# Mutating a nanobody against a Streptomycetaceae PPM-type phosphatase domain-containing protein

The binder covers a mostly helical surface of its target, a PPM-type phosphatase domain-containing protein from Streptomycetaceae. The helices present both aliphatic and charged side chains, and the site extends onto a neighbouring strand and the loop that follows it.

Target sequence, possibly one domain of the protein: MGIDLQLHDSRPHWPSRRSTRRPTLVRESHKHGEALAQLIAKLPSNTSGKLWMVDPYNDTVFNEQEAEAALREIPDLLDRCTDDSQAEAVRDLTAFLEDCATTPGSYLVFVGD

Starting binder, a nanobody (VHH): EVQLVESGGGLVQAGGSLRLFCAASGFPFPDRSMAWLRQAPGKRREWVADIALLGITFYADSVKDRFTISRDNAKNTVSLQMNSLKPEDTAIYFCARPRISANSDDDDVDAQYDYWGQGTQVTVSS

Computed backbone of the complex, before any changes:
Amino acid sequence: MGIDLQLHDSRPHWPSRRSTRRPTLVRESHKHGEALAQLIAKLPSNTSGKLWMVDPYNDTVFNEQEAEAALREIPDLLDRCTDDSQAEAVRDLTAFLEDCATTPGSYLVFVGD
Amino acid sequence: EVQLVESGGGLVQAGGSLRLFCAASGFPFPDRSMAWLRQAPGKRREWVADIALLGITFYADSVKDRFTISRDNAKNTVSLQMNSLKPEDTAIYFCARPRISANSDDDDVDAQYDYWGQGTQVTVSS
């Protein structure tokens, strides 16, 4: 019941079950997944918003531009926090968004349940 | 060469104020988040505050509403305004740059940063 974060240095792909290719994953976070899922579930409908589009039950992938757009939504997300656990999750998410937005060719994956 | 140089530390009485500065060079400063951490005698280094690319700020509970982090991208500086200082704020304060490839699940706070300043001492007397 959580949303984990992964930063990839190229477009993520499904490795074959027998693949020996090096993974694209360069950074990950599992620690805040429940708090992040709580915040995402409470977002009001916003079809032009990036964070509203994150699916807690599937993977959602942001490119650099989508990560940059999502950064502009972080102040509102932080205002919606009701406890320290949620604020820590927003801090963690912000770091991933910034890394993605400033790293050419990178992708941020929101890993749902 | 990445360099972070802190200044502004000193001795101040409880209830007083102090402003710390961090001069950064050797990297595209506007593209990176910056942080302040502190280490009290005999304790592990602890996170104090972050400032992100769009000026988004985060604070440890112990300093919330008393400390204000700010940045000046034109001058490549980060500042920490510290008000209503308490003796428990006594520590060496470090400017640090968060690491892009850090493992967020790692509980070692130092592992989250790739460059550090030398530190500046803040001493709050009763």

Numbering runs sequentially along each chain and follows no antibody scheme. All structures and binding effects here come from computational prediction, and none is measured. Each variant is built on, and compared with, the best design so far, called the incumbent. Mutations are always in the binder.

## 1. D50V+F58D+I100R

In CDR2, Asp50 forms a salt bridge with target Arg91, and Phe58 rests against target Leu78, Val90, Arg91 and Thr94. In CDR3, Ile100 contacts target Asp99 and makes a backbone hydrogen bond to target Arg27.

Together these mutations are expected to lower affinity sharply. The model cannot place the variant reliably, so no new contacts can be read. Losing the salt bridge or either hydrophobic side chain could be responsible, and this variant does not separate them.

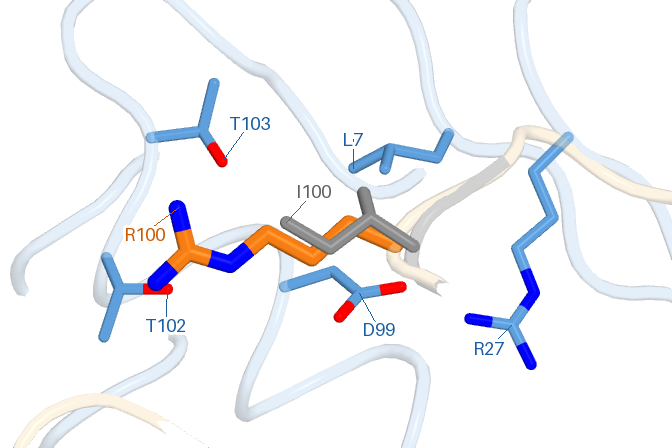
I100R laid onto the earlier pose, with the old side chain gray, the new one orange, and target residues including Arg27 and Asp99 blue. Each close-up shows one of several predicted models, with close polar atoms joined by dashes; the text follows the consensus of the predictions, so the two can differ.

## 2. F58D

This mutation alone removes the ring that lies against target Leu78, Val90, Arg91 and Thr94.

Per the model, binding moves steeply downward from the incumbent, again without a reliable pose. A short carboxylate probably cannot cover this largely nonpolar patch and is costly to bury there. F58D would suffice to explain variant 1, although its companions may also do harm.

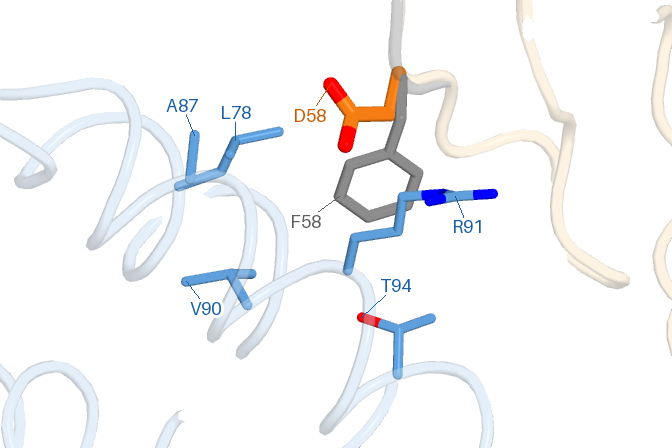
F58D laid onto the earlier pose, beside target Leu78, Val90, Arg91 and Thr94.

## 3. D50Y

Tyrosine replaces the Asp50 carboxylate that pairs with target Arg91.

Introduced into the incumbent, D50Y greatly loosens predicted binding. Tyr50 lies against the arginine, but the salt bridge is gone, as are the hydrogen bonds from binder Tyr113 to target Arg91 and from binder Asp105 to target His30. Aromatic contact appears to be a poor substitute for a complementary charge here.

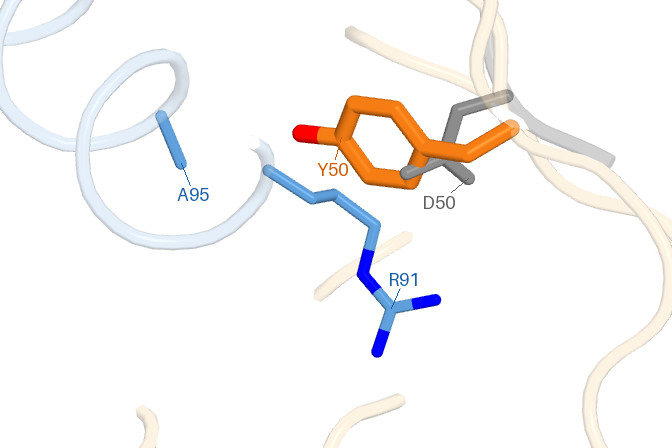
D50Y with target Arg91 and Ala95.

## 4. S104V

Ser104 in CDR3 hydrogen-bonds to target Asp92, touches target Ser29 and pairs backbone to backbone with target Glu28.

The prediction is that S104V weakens binding. Val104 contacts target Ser29, Asp92 and Phe96 but keeps none of the serine's hydrogen bonds, and binder Asp105 loses its bond to the target His30 side chain. A small polar residue probably seats this loop better than a branched nonpolar one.

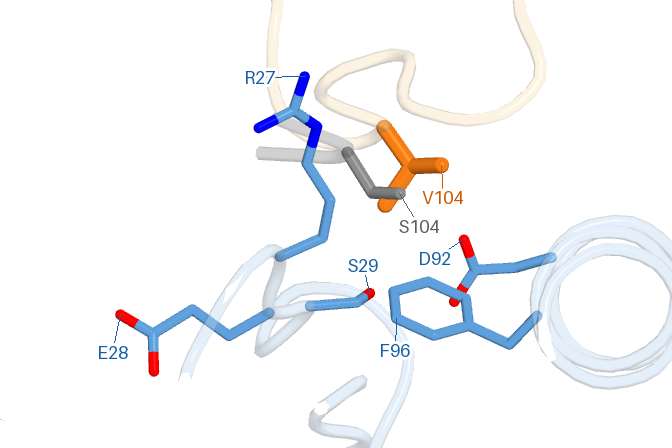
S104V with target Glu28, Ser29, Asp92 and Phe96.

## 5. L54D

Leu54 in CDR2 leans on target Leu71 and Arg72.

Bearing L54D, the binder is predicted to bind far less strongly, and its placement becomes uncertain. Aspartate could in principle pair with the arginine, but the result suggests that this spot depends on nonpolar contact, which both leucine and the stem of an arginine can offer.

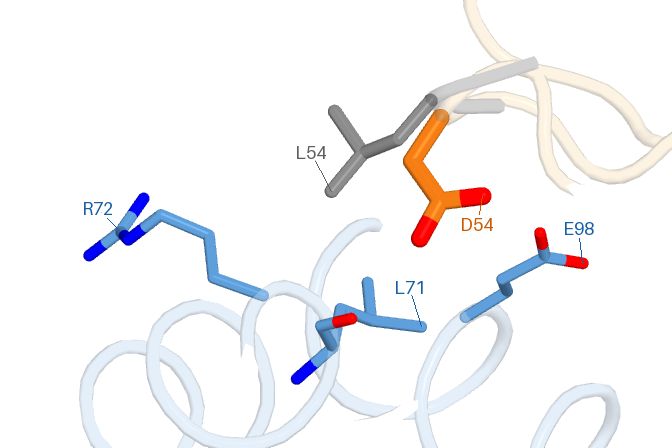
L54D laid onto the earlier pose, near target Leu71, Arg72 and Glu98.

## 6. L53K

Leu53 in CDR2 sits against target Glu98 and also makes a backbone hydrogen bond to it.

L53K is expected to lower affinity. Lys53 keeps those contacts and adds a salt bridge to target Asp99 and a hydrogen bond to target Thr102. However, binder Ile100 leaves Asp99, and binder Ser104 and Asp105 lose their packing against target Ser29, though Ser104 gains a hydrogen bond there. The disturbance to CDR3 may outweigh the lysine's new bonds.

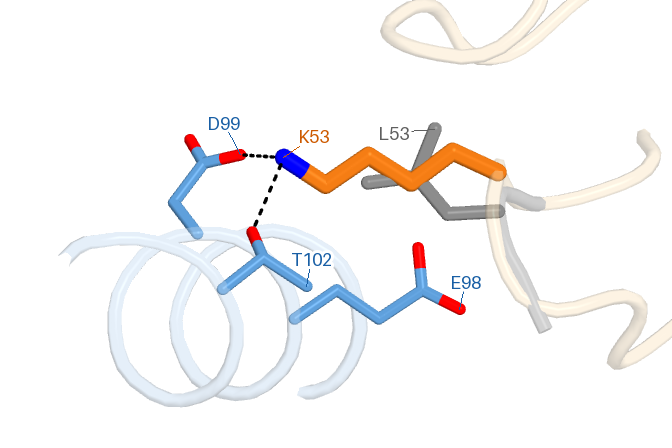
L53K with target Glu98, Asp99 and Thr102, the old binder laid onto the new pose.

## 7. G55N

Gly55 lies in CDR2 between the contact residues Leu54 and Ile56, and has no persistent contact of its own.

Per the model, binding moves upward, and G55N becomes part of the incumbent. Asn55 makes no lasting contact with the target either, so contacts do not explain the gain. An effect on the loop's shape is possible.

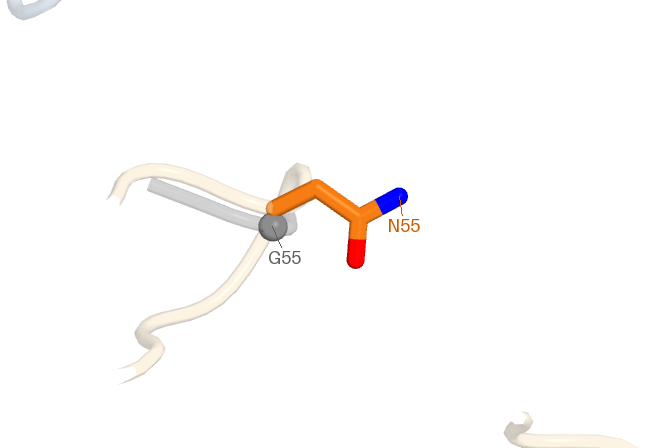
G55N, with no target residue close enough to draw.

## 8. S33G

Ser33 in CDR1 hydrogen-bonds to target Glu98.

Added to the incumbent, S33G tightens modelled binding and is carried forward with G55N. Gly33 only grazes Glu98, but binder Ala52 now settles against that glutamate and binder Asp31 against target Thr102. Removing the side chain may let its neighbours approach closely enough to repay the lost bond.

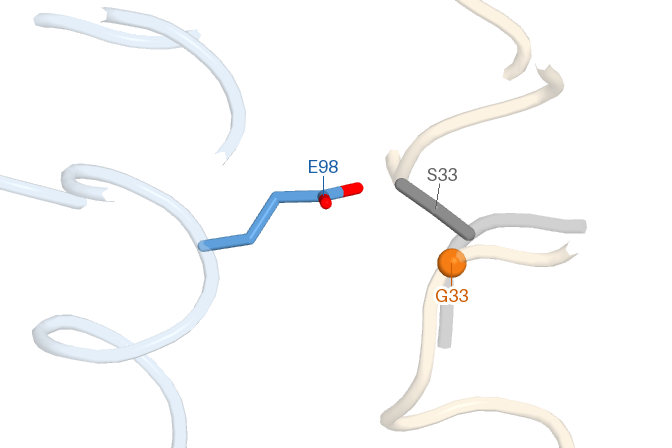
S33G with target Glu98.

## 9. T57F

Thr57 in CDR2 makes only glancing contact with target Leu78.

The expectation is that T57F weakens binding. Phe57 likewise only brushes the leucine, so the larger side chain buys no additional packing. The contacts give no clear reason for the decline.

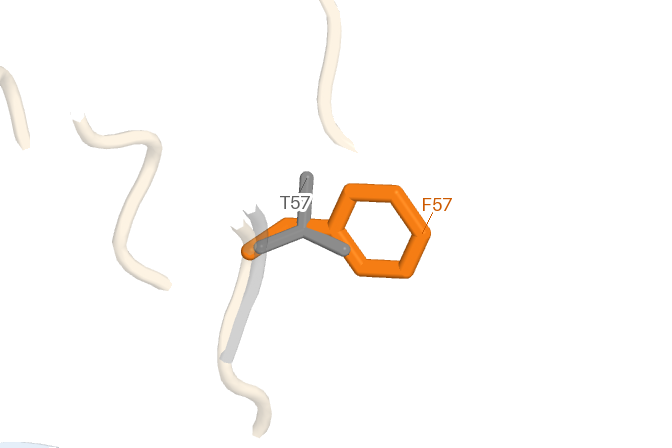
T57F, with no target residue within drawing range.

## 10. A52K

Ala52 in CDR2 rests against target Glu98 in the incumbent.

Bearing A52K, the binder is predicted to bind with about the same strength, and the mutation is not kept. Lys52 runs along target Thr94 and Glu98 without forming a salt bridge, while binder Gly33 gains a backbone hydrogen bond to Glu98. The flexible chain seems to be accommodated with no net benefit.

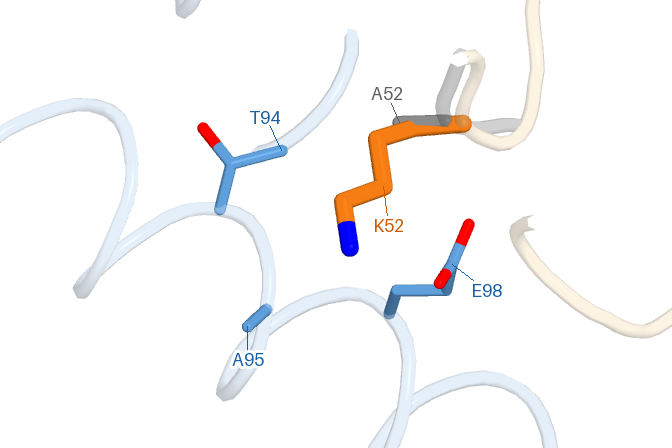
A52K with target Thr94, Ala95 and Glu98.

## 11. D31H+L53K+Y113G

Asp31 in CDR1 touches target Thr102, Leu53 in CDR2 holds target Glu98 through packing and a backbone hydrogen bond, and Tyr113 in CDR3 hydrogen-bonds to target Arg91.

The combination is expected to lower affinity severely, and it yields no dependable pose. L53K is already unfavorable alone in the starting binder, and glycine cannot supply the tyrosine's hydroxyl, but each mutation's share of the loss is unknown.

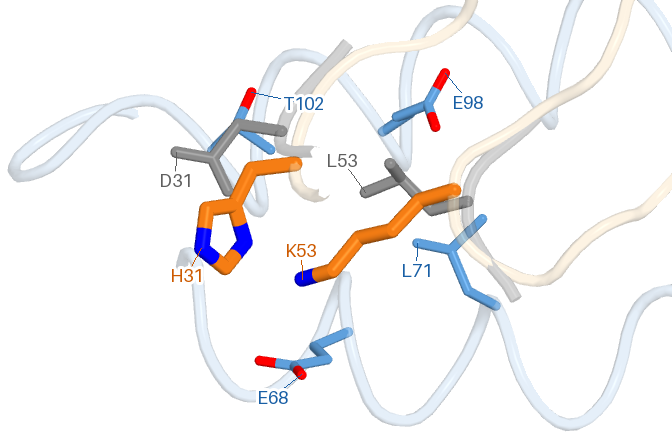
L53K and D31H with target Glu68, Leu71, Glu98 and Thr102.

## 12. D31I+I100T+S104T

Binder Asp31 and Ile100 contact target Thr102 and Asp99, respectively. Binder Ser104 now hydrogen-bonds to target Arg27, Asp92 and the Glu28 backbone, and touches target Ser29.

Per the model, binding falls far below the incumbent's. Ile31 and Thr104 have no stable contacts, and Thr100 merely skims target Leu7, Arg27 and Asp99. Among other shifts, binder Arg99 and Asp105 lose hydrogen bonds to target Arg27 and His30. CDR3 appears to lose its hold on the strand, though no single mutation can be blamed.

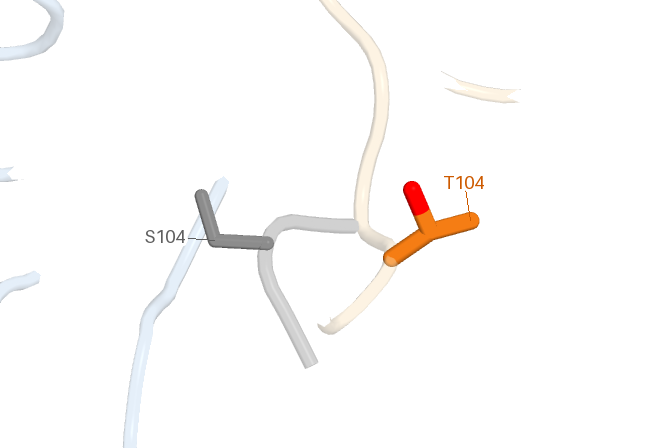
S104T, with the old binder laid onto the new pose and no target residue near enough to draw.

## 13. A102S

Ala102 in CDR3 lightly touches target Arg27 and Glu28.

Built into the incumbent, A102S loosens predicted binding. Ser102 only grazes Arg27, and binder Asp105 loses its bond to the target His30 side chain. The added hydroxyl finds no partner on the target and may nudge the loop out of position.

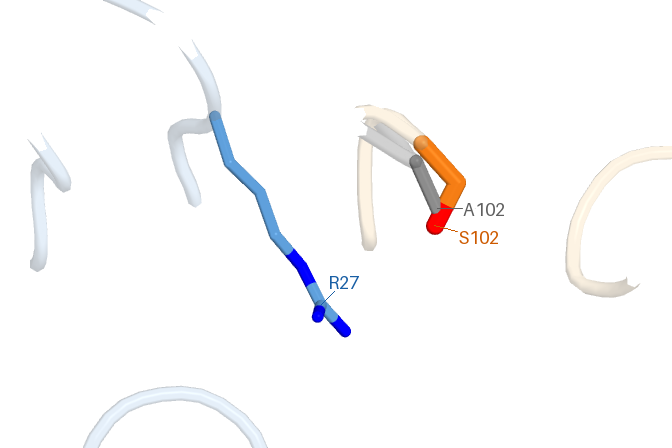
A102S with target Arg27.

## 14. Y113K

Lysine replaces Tyr113, the CDR3 residue that hydrogen-bonds to target Arg91.

The prediction is that Y113K weakens binding. Lys113 puts a positive charge near the arginine, so repulsion probably compounds the loss of the hydrogen bond. Binder Ser104 gains contact with target Phe96, while binder Asp105 again loses a bond to target His30.

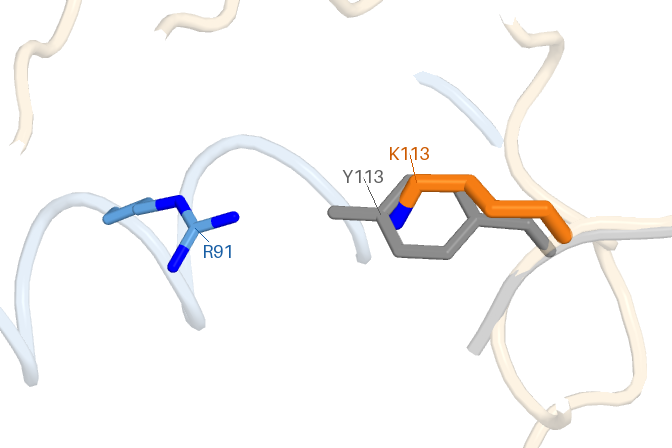
Y113K with target Arg91.

## 15. A52T

Threonine replaces Ala52, the small CDR2 residue that lies against target Glu98.

With A52T, the binder is computed to bind much less strongly. Thr52 still meets Glu98, but binder Asp31 parts from target Thr102 and binder Leu54 from target Arg72. A backbone hydrogen bond to target Arg27 also shifts from binder Arg99 to Ile100. Since the longer lysine is tolerated, branching near the backbone is a likelier problem than size.

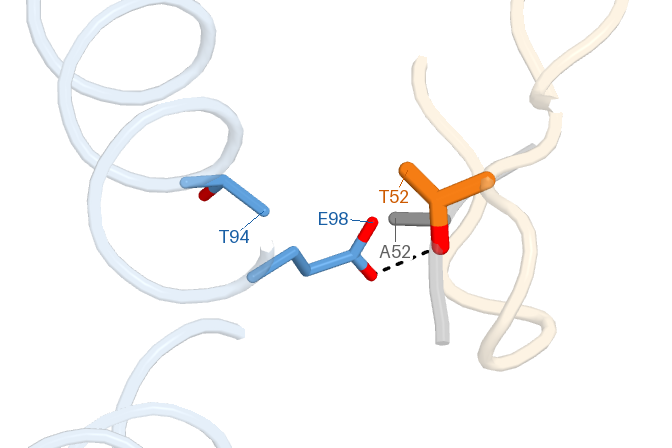
A52T with target Thr94 and Glu98.

## 16. F29N+G33S+A111S

Phe29 in CDR1 and Ala111 in CDR3 have no lasting target contacts. Gly33, which grazes target Glu98, reverts to the original serine.

These mutations are expected to raise affinity, and the variant becomes the incumbent. Ser33 bonds to Glu98 through both side chain and backbone, Asn29 brushes target Thr102, and Ser111 has no consistent contact. Binder Arg32 gains salt bridges to target Glu98 and Asp99, while binder Asp31 and Ala52 give up their packing.

A rearranged CDR1 that brings arginine to this acidic pair plausibly explains the gain, but no mutation can be credited individually. In particular, the result does not show that serine beats glycine at position 33.

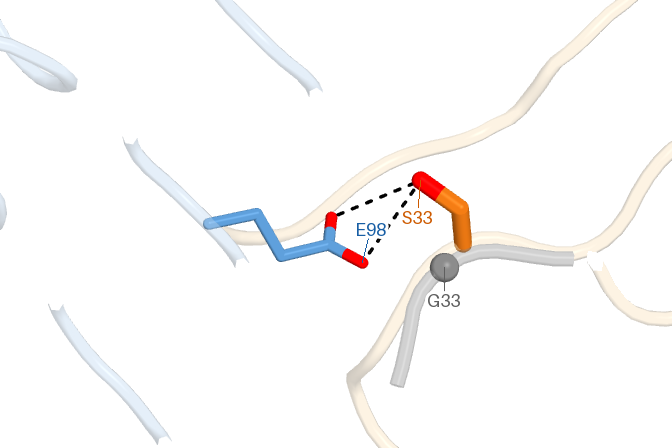
G33S with target Glu98.

## 17. A52N

In the new incumbent, Ala52 is only marginally in contact with target Thr94 and Glu98.

Per the model, binding after A52N moves sharply downward. Asn52 just reaches target Leu71, Thr94 and Glu98. Binder Arg32 loses its packing against Glu98, and binder Leu53 and Ile56 come away from Leu71. Like threonine, this short, forked polar side chain may displace its neighbours where a lysine can bend aside.

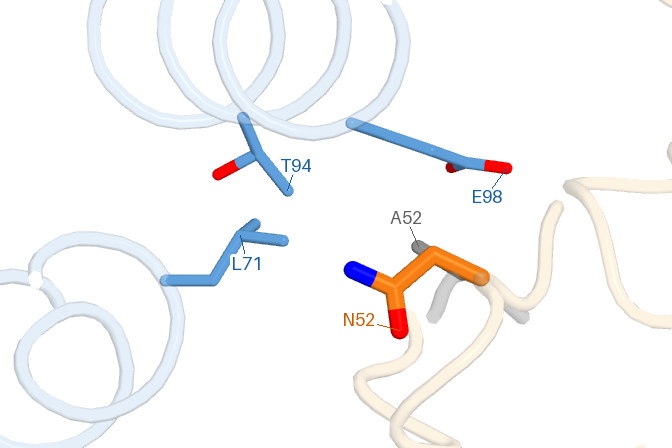
A52N with target Leu71, Thr94 and Glu98.

## The resulting design

The best design is variant 16, which differs from the start by F29N+G55N+A111S. It is predicted to bind far better than the starting nanobody, and its interface is modelled with confidence.

Final sequence: EVQLVESGGGLVQAGGSLRLFCAASGFPNPDRSMAWLRQAPGKRREWVADIALLNITFYADSVKDRFTISRDNAKNTVSLQMNSLKPEDTAIYFCARPRISANSDDDDVDSQYDYWGQGTQVTVSS

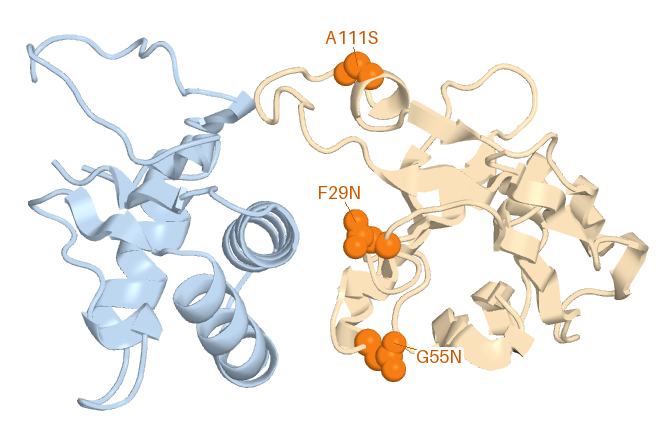
The final complex, with the target pale blue, the binder pale orange and the side chains that differ from the start as orange spheres.

## What this target wants from a binder

The predictions favor hydrophobic CDR2 side chains over the target's helices: Leu53, Leu54 and Ile56 around target Leu71, and Phe58 on the patch containing target Leu78 and Val90. Aspartate at binder position 54 or 58 is strongly disfavored.

They also favor complementary partners for the target's charges. Target Arg91 takes an acid at binder position 50 and a hydrogen bond from binder Tyr113, with framework Trp47 packed alongside. Target Glu98 and Asp99 pair with binder Arg32, supported by a small residue at position 33.

Along the target's strand and loop, the favored CDR3 keeps Ala102, a small hydrogen-bonding Ser104, and the acids Asp105 and Asp107 facing target His30 and Lys31. Loss of the bond between Asp105 and the His30 side chain recurs among variants with weaker predicted binding.

The binder changes to avoid are threonine or asparagine at 52, lysine at 53 or 113, and aromatic replacements at 50 or 57. All the retained mutations lie at positions with little or no direct contact, so the predictions favor preserving the main contacts while varying the loop residues around them.